Side-chain replacements in an antibody against PhoB

The starting design is an antibody Fv, a pair of heavy and light variable domains, that the model cannot place on its target with any certainty. That target is PhoB, an OmpR-family response regulator of the phosphate regulon, from an unclassified Bradyrhizobium. All structures here are computer-generated, and the binding effects are predicted from them, not measured.

Target sequence: MEVPKNQASKQLSDGDEQSNSARVACSRDHLEFLDVVMDVRTQRVSRSGRPIKMRPVEFRLLQYFLEHPQQVFSRAELLSSIWGQHLHVVSRTVDVHVGRLRKALNKNGQPNCIRTVHSRGYSLDAQD

Starting design: VH: QVQLQESGPGLVKPSETLSLTCTVSGFLIRYYGWHWVRQAPGKGLEWLGVIYGDGSKNYNTPFTSRLTISVDTSKNQFSLKLSSVTAADTAVYYCARGLVYPLDHWGQGTLVTVSS VL: EIVLTQSPDFQSVTPKEKVTITCRASQSVDDGLHWYQQKPDQSPKLLIKHASVLESGIPSRFSGSGSGTDFTLTINSLEAEDAATYYCQQTYGGTSTFGQGTKLEIK

Modelled complex:
Amino acid sequence: MEVPKNQASKQLSDGDEQSNSARVACSRDHLEFLDVVMDVRTQRVSRSGRPIKMRPVEFRLLQYFLEHPQQVFSRAELLSSIWGQHLHVVSRTVDVHVGRLRKALNKNGQPNCIRTVHSRGYSLDAQD
Amino acid sequence: QVQLQESGPGLVKPSETLSLTCTVSGFLIRYYGWHWVRQAPGKGLEWLGVIYGDGSKNYNTPFTSRLTISVDTSKNQFSLKLSSVTAADTAVYYCARGLVYPLDHWGQGTLVTVSS
Amino acid sequence: EIVLTQSPDFQSVTPKEKVTITCRASQSVDDGLHWYQQKPDQSPKLLIKHASVLESGIPSRFSGSGSGTDFTLTINSLEAEDAATYYCQQTYGGTSTFGQGTKLEIK
Repeated sequence: MEVPKNQASKQLSDGDEQSNSARVACSRDHLEFLDVVMDVRTQRVSRSGRPIKMRPVEFRLLQYFLEHPQQVFSRAELLSSIWGQHLHVVSRTVDVHVGRLRKALNKNGQPNCIRTVHSRGYSLDAQD
Repeated sequence: QVQLQESGPGLVKPSETLSLTCTVSGFLIRYYGWHWVRQAPGKGLEWLGVIYGDGSKNYNTPFTSRLTISVDTSKNQFSLKLSSVTAADTAVYYCARGLVYPLDHWGQGTLVTVSS
Repeated sequence: EIVLTQSPDFQSVTPKEKVTITCRASQSVDDGLHWYQQKPDQSPKLLIKHASVLESGIPSRFSGSGSGTDFTLTINSLEAEDAATYYCQQTYGGTSTFGQGTKLEIK
């Protein structure tokens, strides 16, 4: 996972110890996209700052999306990544868990941010 | 590096309204929970309340009639109003960010004295 | 209201020794218990979140344990800079309270 480094337009000088706190505040154990925030070490998630309960499978699914925001994943890619090589589970299981993930994320009336990309799969991105 | 900064009058007269603003930089205010905590001189920490990015809020029970916390997402700020203050409201007031409950970033604190 | 009672209120401690501070909740808070350090004239600093998870940047001599009603903050091999007041906080149920604080000072 890569987080963009400080992109300050400022030339470096004696005051360089200051970092661009906005970019650096996103640590490796803290993922975010839109108003979805995940503390990876404690396995806790919030939407709009409000904590959400999430089952382990939905958590891993969301973590995968947060590591690759806006990327479209096929059902096969999600199945392989979340359930591994023990694939006696059909691709329709992905649909069930994405549905549960959406329900958890949208519980308080927030806009859907897990988009179905017709004939291709799912993506974490903004719904316009 | 300061990412939360309290501001407002340091002296408030009894019966008036204490008003503070917390300016947030480096984080989008919509993403987190935003808390006010105070500490009377020589005393422990007292949680006042929280406002979330969606505008929902919870207040500590003794303060529900006097406390208003609000958020201004366009300015990336949140604020505190405490009405009908007395000397017992003299304290250092902190704003803080909640990351799925614990308060992982704190402002510097500002002393507010309630005195004639 | 959930009341948090810390023990002890005050402790004078010798450097390099192990220090244990307890926090007892009046009812279960599951793992919704967090620990903070506050040095004189400074803001509190998060040490331990969700009972046992060390916050990034906090020295590994700090650890937390417990769940439900009984929680412990441990400092293994105390350092001089650990002289401070320590607070527990619960975040169960949508509102929050702090313990009364435990002051540690160096002998």

The prefixes H: and L: mark the antibody's heavy and light chains, and residues without a prefix belong to the target. Numbering runs sequentially along each chain and follows no antibody scheme. Each variant is made from the best design so far and compared with it.

1. What happens with L:V53->T, in the light-chain loop CDR-L2? Prediction: the variant is disfavored by the calculation. Threonine keeps the branched shape of valine but exchanges a methyl group for a hydroxyl, making the position more polar. Neither version has a reliable placement on PhoB, so no contact can account for the difference. The valine stays.

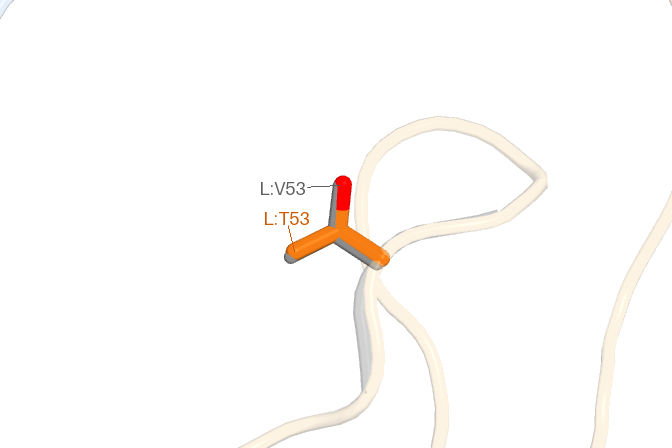
The replacement L:V53->T, with the previous binder overlaid on the variant's pose, the old side chain gray and the new one orange; target residues, blue in close-ups, are too distant to appear here. Each close-up shows one of several predicted models, with close polar atoms joined by dashes; the discussion ignores those that don't recur across predictions.

2. How does H:Y32->S, in CDR-H1, affect the design? Prediction: the modelled interaction gets weaker. Serine retains a hydroxyl but gives up the reach and broad surface of the aromatic ring. That loss may matter, although the complex is too uncertain, before and after, to show how. The starting design remains the best so far.

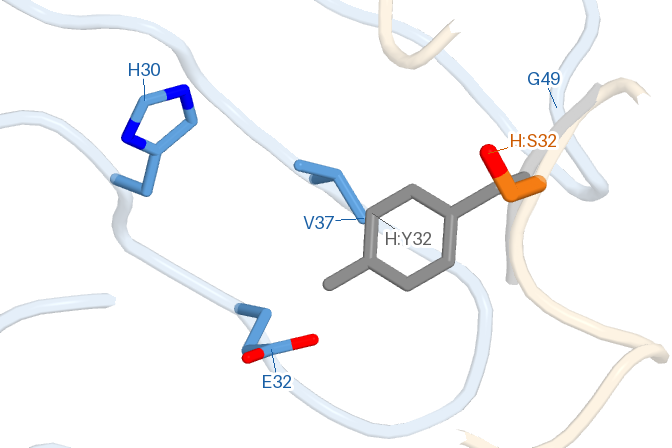
The replacement H:Y32->S, with target residues H30, E32, V37 and G49.

3. What does H:L99->N do in CDR-H3? Prediction: by the model, this variant is less likely to bind. A polar amide takes the place of a hydrophobic side chain of roughly similar shape, and amides are costly to bury without hydrogen-bond partners. With neither design settling on the target, this is only a possible cause. Leucine is kept.

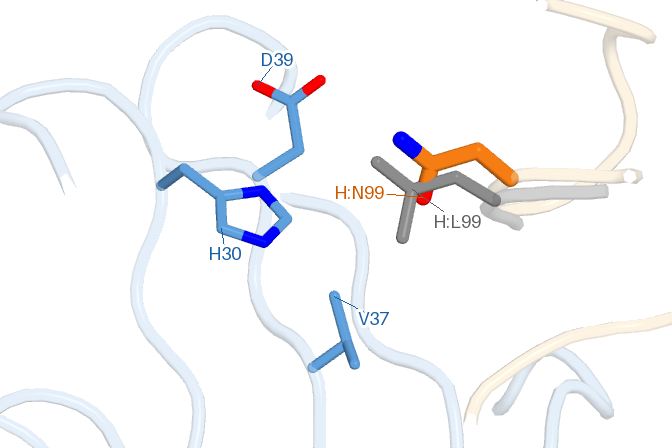
The replacement H:L99->N, shown with target residues H30, V37 and D39.

4. How does H:Y101->F, also in CDR-H3, compare? Prediction: the calculation disfavors it. The ring is preserved and only its hydroxyl is removed, taking away the side chain's usual means of hydrogen bonding. There are again no dependable contacts to explain the result, and the replacement is dropped.

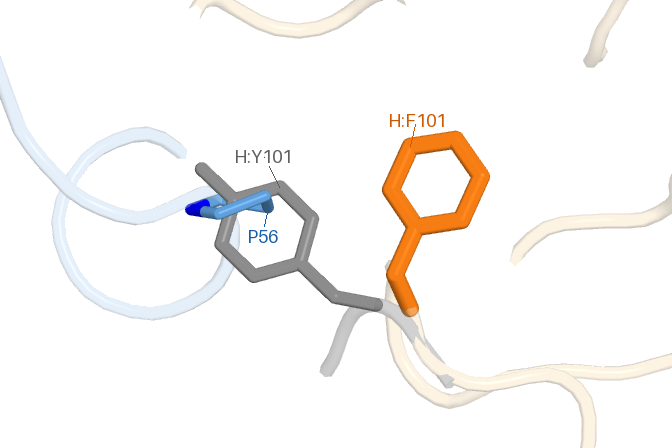
The replacement H:Y101->F and target residue P56, with the previous binder overlaid on the variant's pose.

5. What follows from H:G33->H, in CDR-H1? Prediction: a weaker modelled interaction. Histidine adds a ring where there was no side chain and narrows the range of shapes open to the backbone. Either could disturb the loop, but both designs are too poorly placed to tell. Glycine stays.

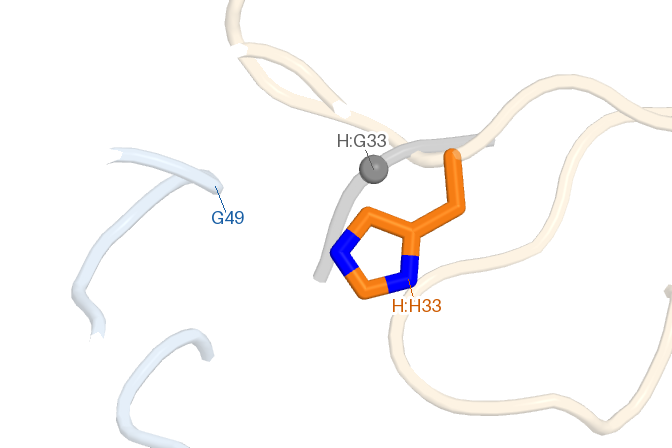
The replacement H:G33->H, with target residue G49.

6. What is the effect of H:Y31->S, in the same loop? Prediction: the variant is strongly favored by the calculation. Where the tyrosine version had no settled position, the antibody now docks with confidence. H:S31 hydrogen-bonds to the backbone of L34 and rests against D35, while its own backbone hydrogen-bonds to that of G49. Such bonds require a close approach, so a reasonable inference is that small, polar serine fits where the tyrosine ring was in the way. This becomes the best design so far, and H:S31 is carried forward.

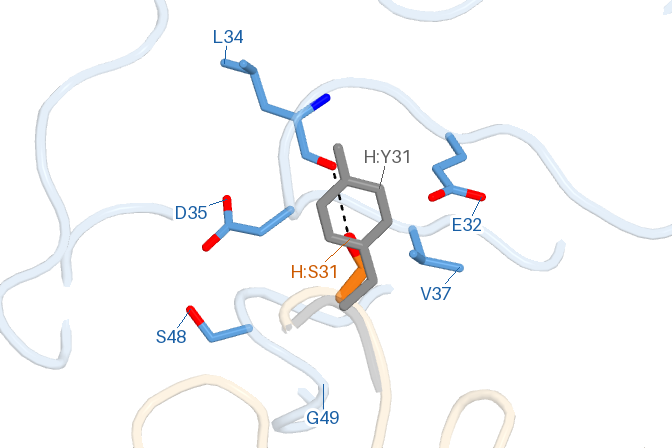
The replacement H:Y31->S, among target residues E32, L34, D35, V37, S48 and G49.

7. How does the design respond to H:Y52->H, in CDR-H2? Prediction: the modelled interaction gets much weaker. The tyrosine lies against G49 and R50, whereas with histidine the model no longer finds a trustworthy arrangement. A broad aromatic face suits the exposed backbone of a glycine and the long side chain of an arginine, and the smaller, more polar ring may cover them poorly. Tyrosine is retained.

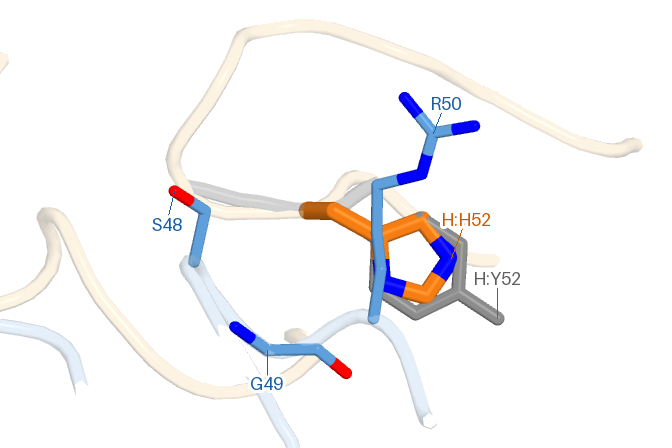
The replacement H:Y52->H near target residues S48, G49 and R50, with the variant overlaid on the earlier design's pose.

8. What comes of L:G32->Y, in CDR-L1? Prediction: the antibody is more likely to bind, by the model. Glycine has no consistent contact with the target, but the tyrosine reaches R44 and lies against it, a common pairing of an aromatic ring with arginine. CDR-H3 also gains contacts: H:L99 with D39, H:V100 with S46, and H:Y101 with R44. The benefit may therefore come both from filling an empty space and from seating the neighboring loop more snugly. L:Y32 joins H:S31 in the best design so far.

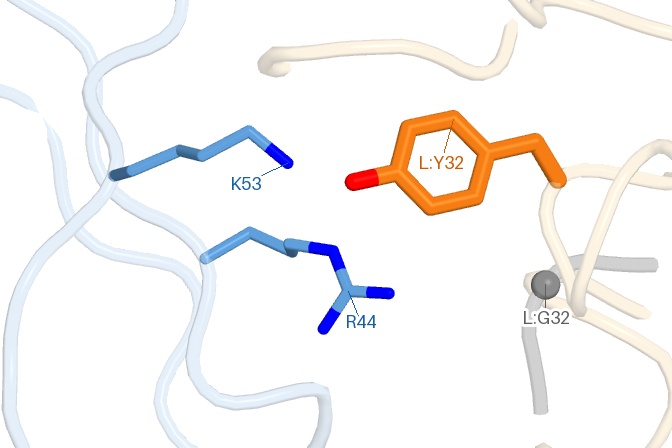
The replacement L:G32->Y, with target residues R44 and K53.

9. Where does H:L99->F, in CDR-H3, leave the design? Prediction: it is disfavored by the calculation. Leucine touches H30 and D39, and phenylalanine keeps those partners while adding V37 and M38. However, the antibody shifts, and the hydrogen bond from L:S56 to D29 is lost. The larger ring seems to gain local contact at the expense of the fit elsewhere, which is why a replacement must be judged across the whole interface. Leucine stays.

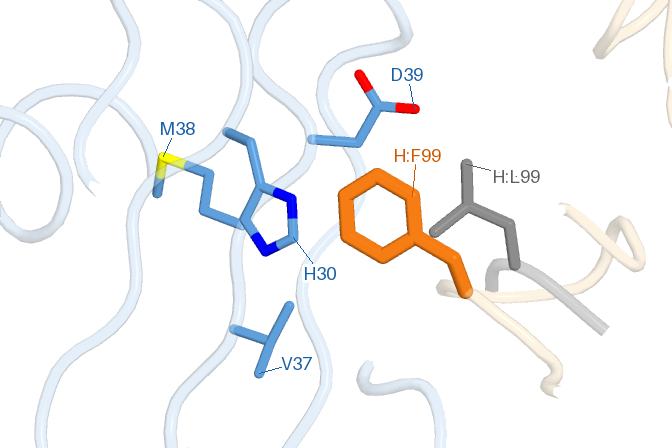
The replacement H:L99->F, beside target residues H30, V37, M38 and D39.

10. What about H:V100->G, at the next position? Prediction: binding becomes far less likely, by the model. Valine nestles among R44, V45, S46 and P51, while glycine only grazes G49 and P51. The antibody moves, and H:Y101 loses its contact with R44. A new hydrogen bond from H:S56 to R50 does not make up the difference. Valine probably serves as a compact hydrophobic plug, and its branched side chain may also stiffen the loop. It is kept.

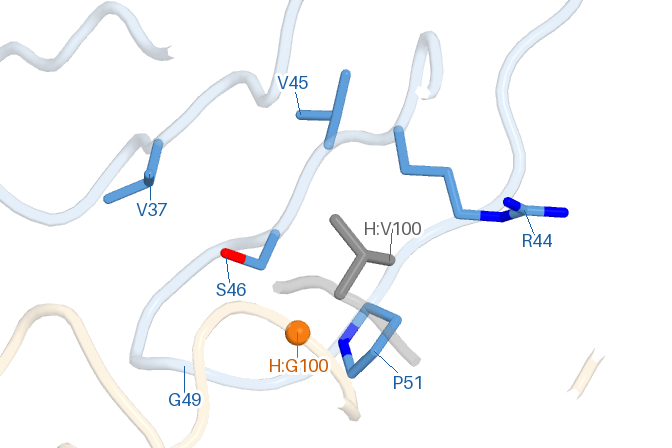
The replacement H:V100->G, with target residues V37, R44, V45, S46, G49 and P51.

11. How does H:Y52->W fare in CDR-H2? Prediction: the calculation strongly disfavors it. In the best design so far, the tyrosine covers G49, R50 and P51. Tryptophan still meets G49 and R50 and adds a hydrogen bond to the G49 backbone, but no longer lies against P51. These modest changes do not fully explain so large an effect. Since histidine is also disfavored, the site may need the particular shape or hydroxyl of tyrosine, which remains in place.

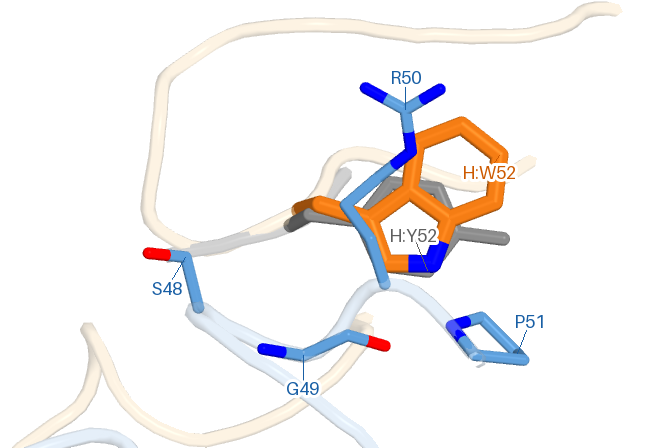
The replacement H:Y52->W, shown with target residues S48, G49, R50 and P51.

12. What does the model make of H:Y32->N, in CDR-H1? Prediction: the computed interaction is much weaker. The tyrosine hydrogen-bonds to H30 and E32 and presses against E32 and V37; with asparagine, the antibody's placement becomes uncertain. Asparagine can form hydrogen bonds, but like the serine tried earlier it is short and has no ring. Both results suggest that this position needs reach and aromatic surface along with a polar tip. Tyrosine stays.

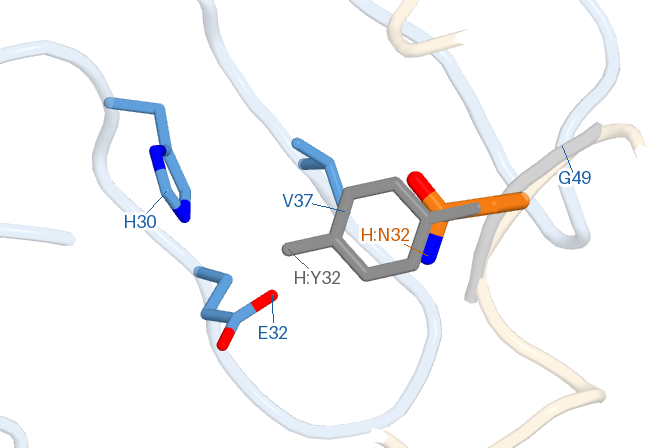
The replacement H:Y32->N, among target residues H30, E32, V37 and G49.

13. What results from H:L28->S, earlier in that loop? Prediction: the variant is heavily disfavored by the calculation. Leucine makes no persistent contact with PhoB, yet with serine the model cannot dock the antibody reliably. Target contacts do not explain this. One possibility is that the hydrophobic side chain supports CDR-H1 from within the antibody, holding H:S31 and H:Y32 in position. The replacement is not kept.

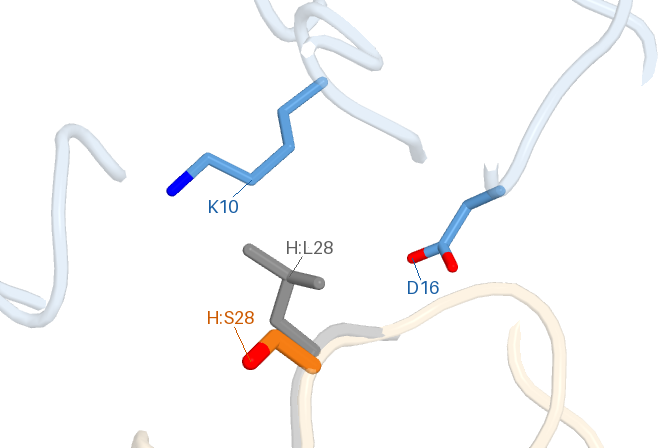
The replacement H:L28->S and target residues K10 and D16, with the variant overlaid on the earlier design's pose.

14. How does H:D54->K, in CDR-H2, turn out? Prediction: by the model, the variant is much less likely to bind. Aspartate sits against S48 and R50 and forms a salt bridge with the arginine. With lysine, the antibody adopts a different pose in which the new side chain merely brushes E32 and L34. Reversing the charge plausibly turns attraction to R50 into repulsion. Aspartate is retained.

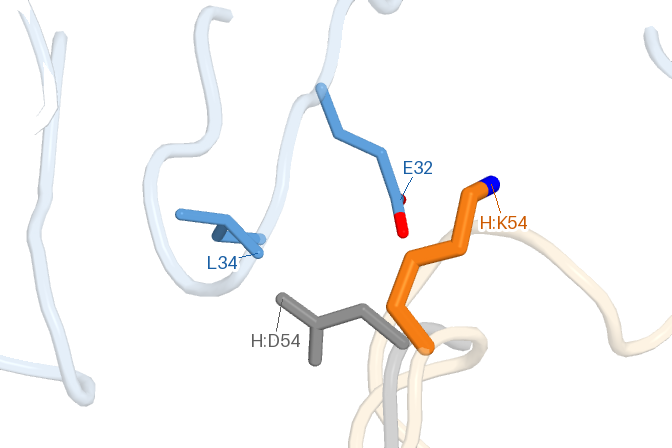
The replacement H:D54->K and target residues E32 and L34, with the previous binder overlaid on the variant's pose.

The best design overall is variant 8, which carries H:Y31->S and L:G32->Y. The calculation favors it by a wide margin over the starting design, and its interface is modelled with confidence.

Final design: VH: QVQLQESGPGLVKPSETLSLTCTVSGFLIRSYGWHWVRQAPGKGLEWLGVIYGDGSKNYNTPFTSRLTISVDTSKNQFSLKLSSVTAADTAVYYCARGLVYPLDHWGQGTLVTVSS VL: EIVLTQSPDFQSVTPKEKVTITCRASQSVDDYLHWYQQKPDQSPKLLIKHASVLESGIPSRFSGSGSGTDFTLTINSLEAEDAATYYCQQTYGGTSTFGQGTKLEIK

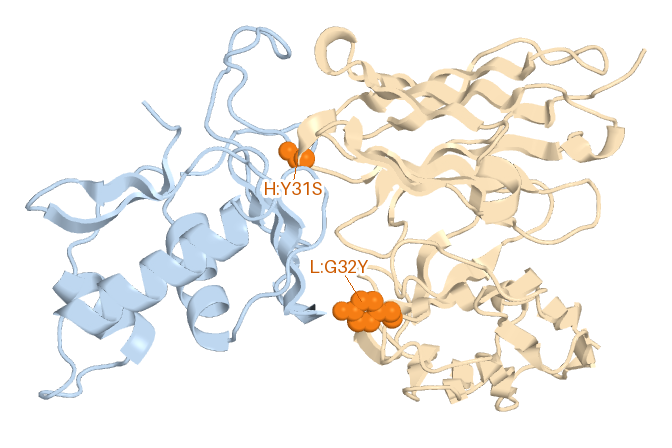
The whole final complex, with the target pale blue, the antibody pale orange, and the side chains changed by H:Y31->S and L:G32->Y as orange spheres.

In the heavy chain, the predictions favor a small polar residue, H:S31, close to the backbone of L34 and G49, beside a hydrogen-bonding aromatic, H:Y32, that reaches H30, E32 and V37. The target stretch from S48 to P51 is best met by the ring of H:Y52, a backbone hydrogen bond from H:G53, and the negative charge of H:D54 opposite R50. In CDR-H3, the aliphatic H:L99 and H:V100 supply close packing, while H:Y101 lies against R44 and P51.

In the light chain, the predictions favor the aromatic L:Y32 against R44, which also forms a salt bridge with L:D31 and a hydrogen bond with L:H50. The framework residue L:K49 pairs its positive charge with D39, L:V53 touches R41 and T42, and the backbone of L:L54 hydrogen-bonds to R41. L:S56 hydrogen-bonds to D29, although L:E55 puts a like charge near that aspartate. Apart from L:Y32 and L:V53, these light-chain positions are not tested by any variant.

The predictions argue against a bulky ring in place of H:S31 or H:L99, short polar substitutes for H:Y32, histidine or tryptophan for H:Y52, removal of the H:V100 side chain, and a positive charge facing R50. They also favor keeping the hydrophobic H:L28, despite its lack of a steady target partner. More tentatively, because those comparisons lack a reliable structure, they favor leaving H:G33 small, H:L99 and L:V53 nonpolar, and the hydroxyl of H:Y101 intact.